The target is a bacterial transferase of the hexapeptide repeat family. Its binding site has two parts: an N-terminal loop rich in phenylalanine and proline, and the beta strand that follows it, whose backbone is available to pair with another strand.

Target sequence: MDSIPFFPHGFTGVFISNGAKIGKNCIIFQQVTISSNTIKGHPKFGSPTIGNNVYIGAGAKIIGNIKIGDNCRIGANAVVVTDIEPNTVAVPETRLIIKKNILDNKFYSKRNNKWGYYDFNKEKFVSCQ

Starting minibinder, 63 residues: GRRLTRNVQYAPSATHEEKVDIGRAALAEFVKEVKRLGIDGDIRLSDDPDNSSTFEIVDRSDQ

Backbone model:
Amino acid sequence: MDSIPFFPHGFTGVFISNGAKIGKNCIIFQQVTISSNTIKGHPKFGSPTIGNNVYIGAGAKIIGNIKIGDNCRIGANAVVVTDIEPNTVAVPETRLIIKKNILDNKFYSKRNNKWGYYDFNKEKFVSCQ
Amino acid sequence: GRRLTRNVQYAPSATHEEKVDIGRAALAEFVKEVKRLGIDGDIRLSDDPDNSSTFEIVDRSDQ
Repeated sequence: MDSIPFFPHGFTGVFISNGAKIGKNCIIFQQVTISSNTIKGHPKFGSPTIGNNVYIGAGAKIIGNIKIGDNCRIGANAVVVTDIEPNTVAVPETRLIIKKNILDNKFYSKRNNKWGYYDFNKEKFVSCQ
Repeated sequence: GRRLTRNVQYAPSATHEEKVDIGRAALAEFVKEVKRLGIDGDIRLSDDPDNSSTFEIVDRSDQ
């Protein structure tokens, strides 16, 4: 870590490899991992190099011997395992699976050896029988 | 094995912005000491419930 980043939301969940190089004027949010690829023989074995003026969103993972160019923005929860050219925004892509039926999202739990859930309309626990 | 730990205790009156600045300065000192001692490892960072922050590195031989 050649320059100390700004940590707007503190240090919780932040993990930085000592081998990582980080340029000037970088911003690191919570839950960010900047770490080595330790898989023997992998083309990206080693630690990341991050340029100047890079914004790293919460939960992002930057892994391996890769280069993040200057003036990049790494979106929240992005997983970056390849080089990123300067002036680039890298964001995660969420796969959407549209369901035709209402999902059963009740939290089932066991009471008195019977499975059931809290019924918000009745305001009480009901057994599944 | 070799372990370096630094705790930063913030004043009860410190604002969020003050904690960010104080924590960043303390991390700079910690990183400088890690380099001086030649410890090779990963830096783990945390904010603690007692209004403090902790930095830790453990030598890879102890991992």

The binder's first helix lies along the target's loop, from M1 to P8. Its second strand makes backbone hydrogen bonds with the target's V14 and I16, and side chains from its second and third strands gather around the target's F11. All structures here are predicted, and designs are ranked by a computational score, not by experiment. Each trial edits the best design so far and is compared with it.

## Trial 1: K35A

The binder's K35, on the first helix, only grazed the target's M1 and D2. Shortened to alanine, it made no consistent contact with the target, and the binder's D42 stopped packing on the target's S17. The design ranked about the same and was not kept. A lysine near an aspartate suggests a salt bridge, but this pairing was probably too fleeting to matter.

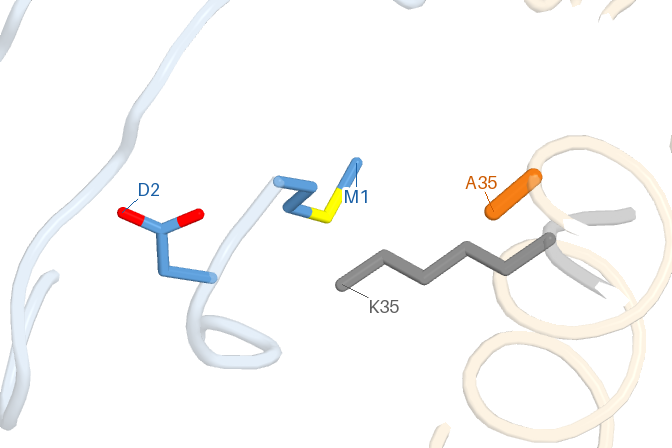
K35A beside the target's M1 and D2; in all close-ups, the old side chain is gray, the new one orange and the target's residues blue. Throughout, dashed lines are the polar contacts of just the one model drawn; only those that persist from model to model count as bonds in the text.

## Trial 2: R24P, A28M, F55M

The binder's R24 lay against the target's I4, P5 and F6 and hydrogen-bonded to the backbone of I4 and P5. Binder residues A28 and F55 packed on the target's I4 and F11, respectively. With all three replaced, the binder could not be placed reliably, and it ranked worse. Proline is a natural suspect, since it strains a helix and cannot supply arginine's hydrogen bonds, but either methionine may have contributed.

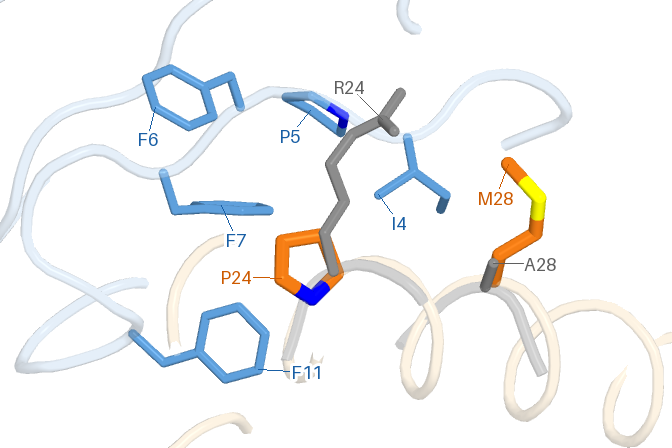
R24P and A28M with the target's I4, P5, F6, F7 and F11.

## Trial 3: G23F

G23, in the binder's first helix, made only slight contact with the target's F11. A phenylalanine could in principle reach that ring, but the prediction gave no dependable arrangement of the two proteins. The design ranked worse. There may simply be too little room for a large side chain where the helix meets the target's loop.

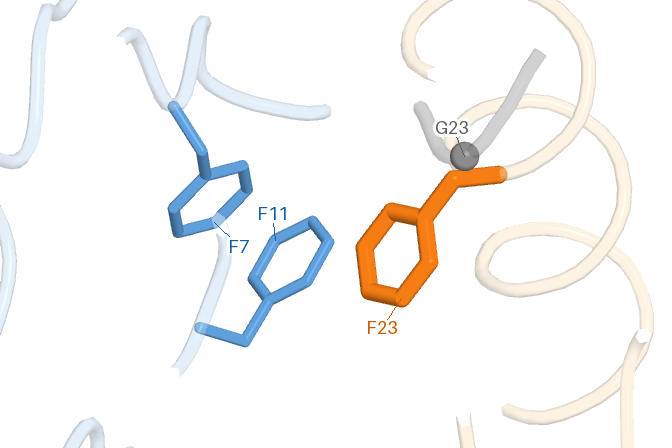
G23F near the target's F7 and F11.

## Trial 4: V20Q

V20, on the same binder helix, rested against the target's F6. Glutamine kept that contact, packed on the target's F7 too, and formed a hydrogen bond to the F7 backbone. Elsewhere, the binder's L45 also reached F7, while its D47 stopped packing on the target's G10.

The design ranked far better and became the new best. Loops often leave backbone groups without partners, and glutamine appears to have both the reach and the polar tip to satisfy one here, which valine cannot do.

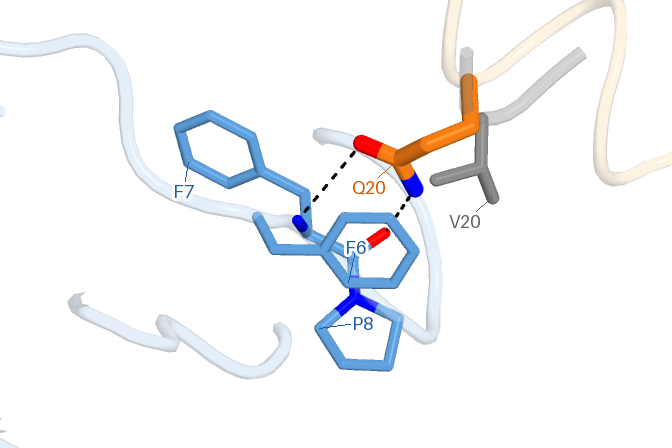
V20Q with the target's F6, F7 and P8.

## Trial 5: Q20D, I43M, L45Y

Along with Q20 and its new hydrogen bond, this trial changed two residues in the binder's second strand. I43 paired with the backbone of the target's I16, while L45 paired with the target's V14 and packed among its F7, F11 and V14. The variant had no trustworthy placement and ranked far worse. Aspartate may be too short to stand in for glutamine, and tyrosine too bulky for leucine's niche, but the three effects cannot be separated.

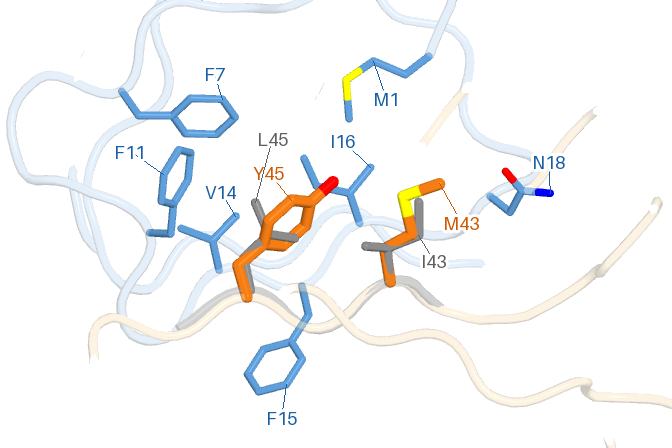
L45Y and I43M with the target's M1, F7, F11, V14, F15, I16 and N18.

## Trial 6: D40R, I43L, F55D

In the binder, the loop residue D40 brushed the target's N18, I43 paired with the target's I16, and F55 leaned on the target's F11. After the edits, the complex was too uncertain for contacts to be read, and the design ranked far worse. Putting a charged aspartate against an aromatic ring is a plausible cause, although F55D was never tried alone.

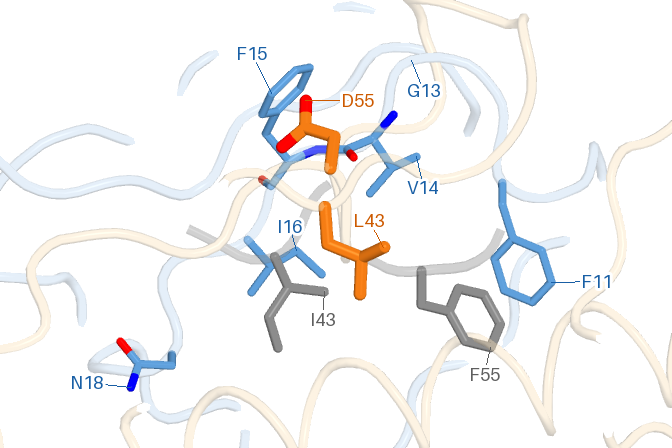
I43L and F55D, with the variant laid onto the earlier design's pose, beside the target's F11, G13, V14, F15, I16 and N18.

## Trial 7: R44E, D48N, S53A

On the binder's strands, R44 packed against the target's F15 and S53 against the target's F11, while D48 had no lasting contact. The replacements behaved the same way: E44 met F15, A53 met F11, and N48 stayed off the interface. The design ranked better and took the lead. The contacts do not explain why. Alanine may suit the nonpolar ring better than serine, or the altered charges may help, but no single edit can be credited.

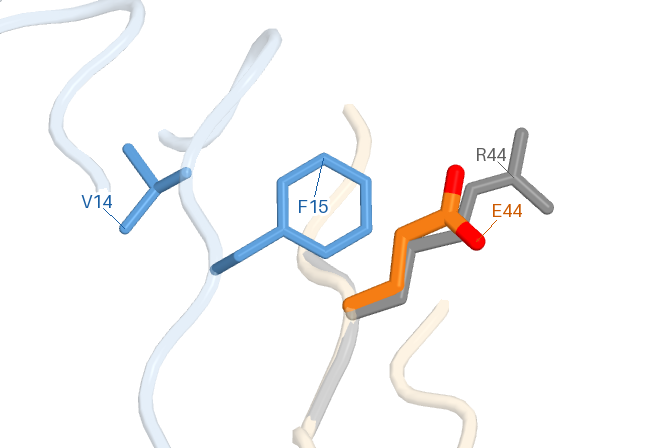
R44E beside the target's V14 and F15.

## Trial 8: H16R

The binder's H16, early in the first helix, only lightly touched the target's P8 in the current best. Arginine, despite its length, found no regular partner on the target. The ranking was about the same, so histidine stayed. This position sits at the rim of the interface and seems to contribute little.

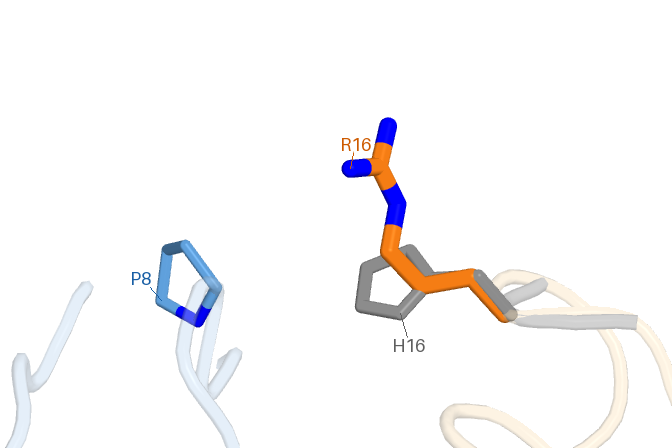
H16R near the target's P8.

## Trial 9: Q20L, I39L, E44H

The binder's Q20 packed on the target's F7 and hydrogen-bonded to its backbone. The backbone of binder I39 bonded to the target's N18, and binder E44 lay on the target's F15. L39 and H44 preserved those roles, whereas L20 shifted to the target's P8 and made no hydrogen bond. The design ranked far worse. The missing bond is the most visible difference and a likely cause, though this variant alone cannot establish that.

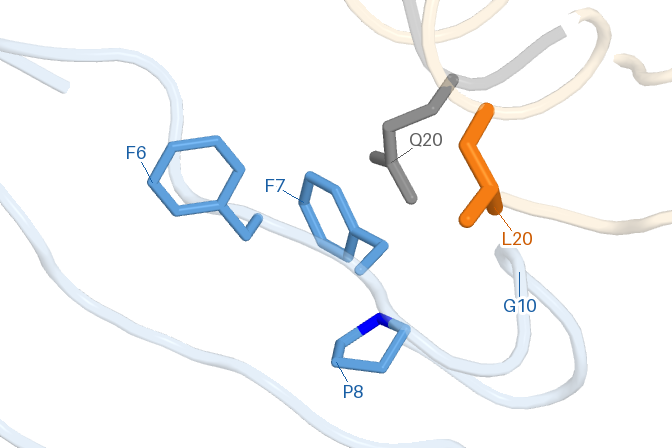
Q20L with the target's F6, F7, P8 and G10.

## Trial 10: Q20L, E44H, A53S

Here the binder's Q20 and E44, which met the target's F7 and F15, changed together with A53, which touched the target's F11. H44 and S53 kept the same partners. L20 packed on the target's F7 and P8, again without a hydrogen bond. This design also ranked far worse, suggesting that touching F7 is no substitute for bonding to its backbone, although the other edits still cloud the comparison.

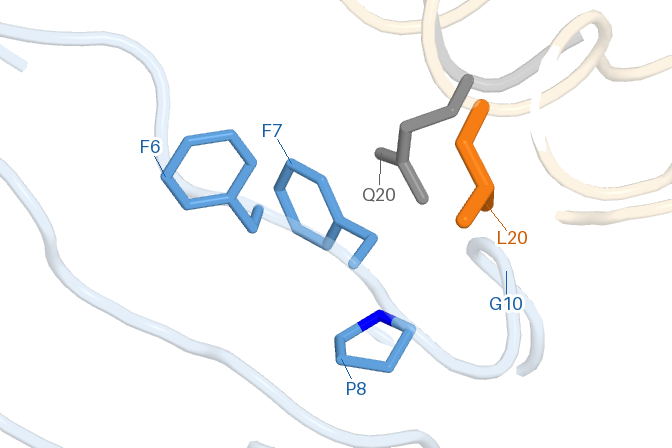
Q20L in this variant, beside the target's F6, F7, P8 and G10.

## Trial 11: Q20L

This time the only change was to the binder's Q20, the partner of the target's F7. Leucine settled against the target's F6 and P8 instead, and the design ranked far worse. Q20L is therefore enough to produce a drop like those in the previous two trials. Leucine is close to glutamine in size and still finds nonpolar neighbors, so the important feature is probably glutamine's amide. Even a greasy-looking site can favor a polar side chain.

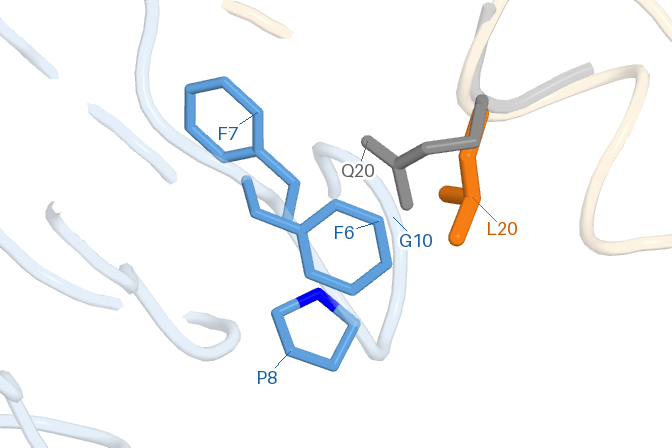
Q20L alone, with the target's F6, F7, P8 and G10.

## Trial 12: L45F

The binder's L45 nestled among the target's F7, F11 and V14, with a backbone hydrogen bond to V14. Phenylalanine retained all of this and also reached the target's I16, but the binder's D42 lost its packing on the target's S17. The design ranked worse. The larger ring may crowd the pocket and nudge the paired strands out of position, outweighing the extra contact.

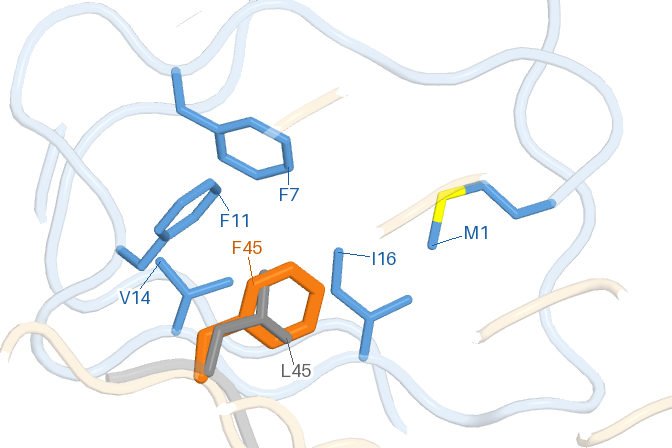
L45F with the target's M1, F7, F11, V14 and I16.

## Trial 13: Q20Y, E44N, D47A

The binder's Q20 and D47 packed on the target's F7 and F11, respectively, each also hydrogen-bonding to its partner's backbone. Binder E44 rested on the target's F15. Once they were replaced, no convincing complex emerged, and the design ranked far worse. Alanine has no side-chain hydrogen bond to offer, and tyrosine holds its polar group much farther out than glutamine, so both ties to the loop backbone may have gone at once.

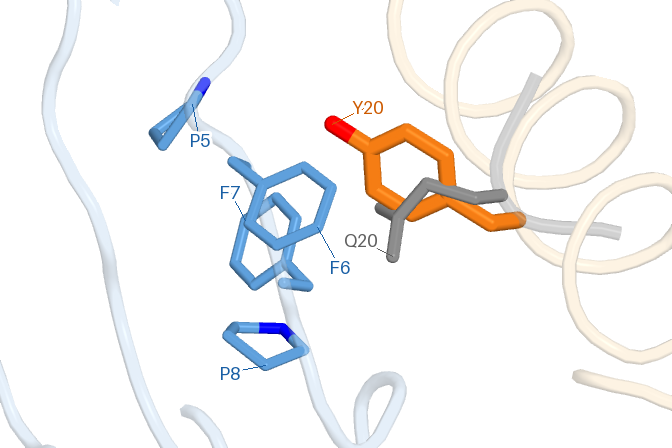
Q20Y beside the target's P5, F6, F7 and P8.

## Trial 14: L45I

This edit swapped the binder's L45, seated against the target's F7, F11 and V14, for its isomer. The prediction could no longer position the binder with any certainty, and the design ranked far worse. Isoleucine is similarly hydrophobic and usually comfortable in strands, but it branches closer to the backbone. Together with L45F, this suggests that the pocket is selective about shape.

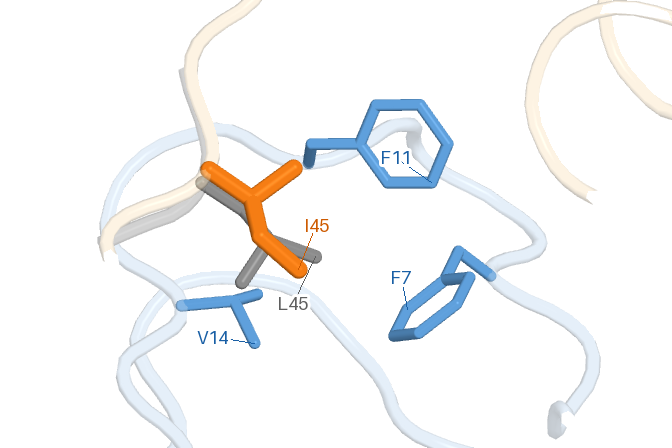
L45I with the target's F7, F11 and V14.

## Trial 15: V34A, I39L, D40H

These binder positions lie late in the first helix and in the following loop. V34 packed on the target's N18, I39 bonded to N18 through its own backbone, and D40 had no persistent contact. Afterward, A34 only skimmed N18, L39 kept the hydrogen bond, and H40 remained unengaged.

The design ranked better and became the new best. The contacts offer no clear reason. The edits might improve the binder's own packing as the helix turns toward the strand, but none was tested alone.

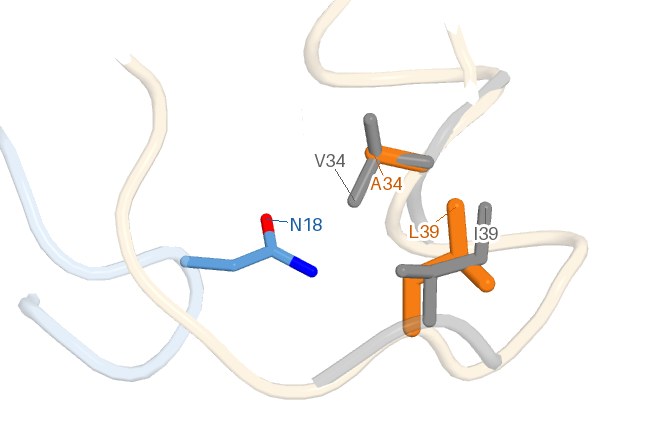
I39L and V34A beside the target's N18.

## Trial 16: K35L, D47V, F55P

The binder's K35 had glancing contacts with the target's M1 and N18. Binder residues D47 and F55 both packed on the target's F11, with D47 also bonding to its backbone. The edited binder found no well-defined position and ranked far worse. Valine cannot make aspartate's hydrogen bond, and proline both removes an aromatic ring and tends to disrupt strands, so damage around F11 is a reasonable guess.

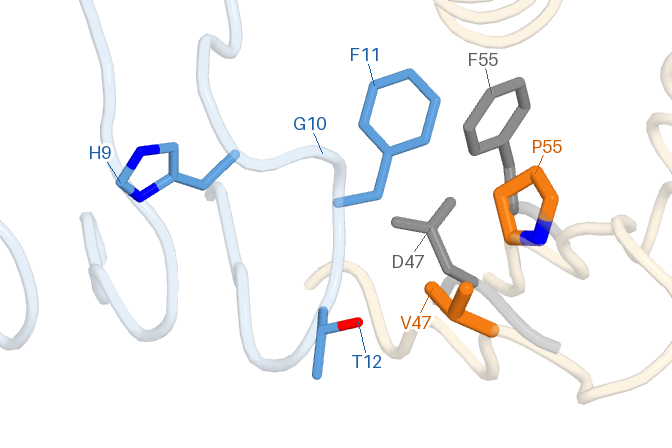
D47V and F55P, with the variant laid onto the earlier design's pose, near the target's H9, G10, F11 and T12.

## What the predictions favor

The best design overall came from trial 15 and ranked far better than the start, with a confidently predicted interface. It carries V20Q, V34A, I39L, D40H, R44E, D48N and S53A.

Final sequence: GRRLTRNVQYAPSATHEEKQDIGRAALAEFVKEAKRLGLHGDIELSDNPDNSATFEIVDRSDQ

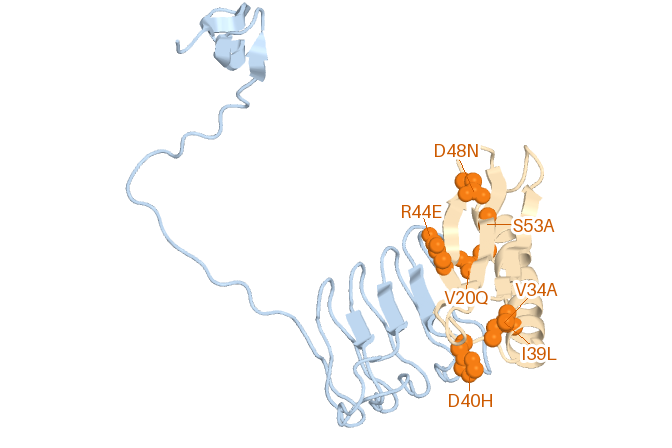
The whole final complex, with the target pale blue, the binder pale orange and the side chains that differ from the start shown as orange spheres.

Along the target's loop, the predictions favor side chains that pack while also hydrogen-bonding to the backbone. The binder's Q20 does this at the target's F7 and has the clearest support, since valine and leucine both ranked far below it. The binder's R24 plays a similar part at the target's I4 and P5, as does its D47 at the target's F11, though both were changed only alongside other residues.

The nonpolar contacts seem to need a close fit. Binder position 45 favors leucine over phenylalanine or isoleucine, and position 23 favors glycine over a bulky ring. In the best design, the binder's A53 and F55 flank the target's F11, while its L27, A28 and V31 cover the target's M1, I4 and F7. Backbone hydrogen bonds from binder positions 39, 41, 43 and 45 to the target's N18, I16 and V14 complete the interface.

Binder positions 16 and 35, at the rim, each tolerated a substitution. Variants with proline in the contacting helix or third strand, or with aspartate at position 55, ranked lower, though always in combination with other edits. The clearest things to avoid are a nonpolar side chain at binder position 20, bulk at 23 and a change of shape at 45.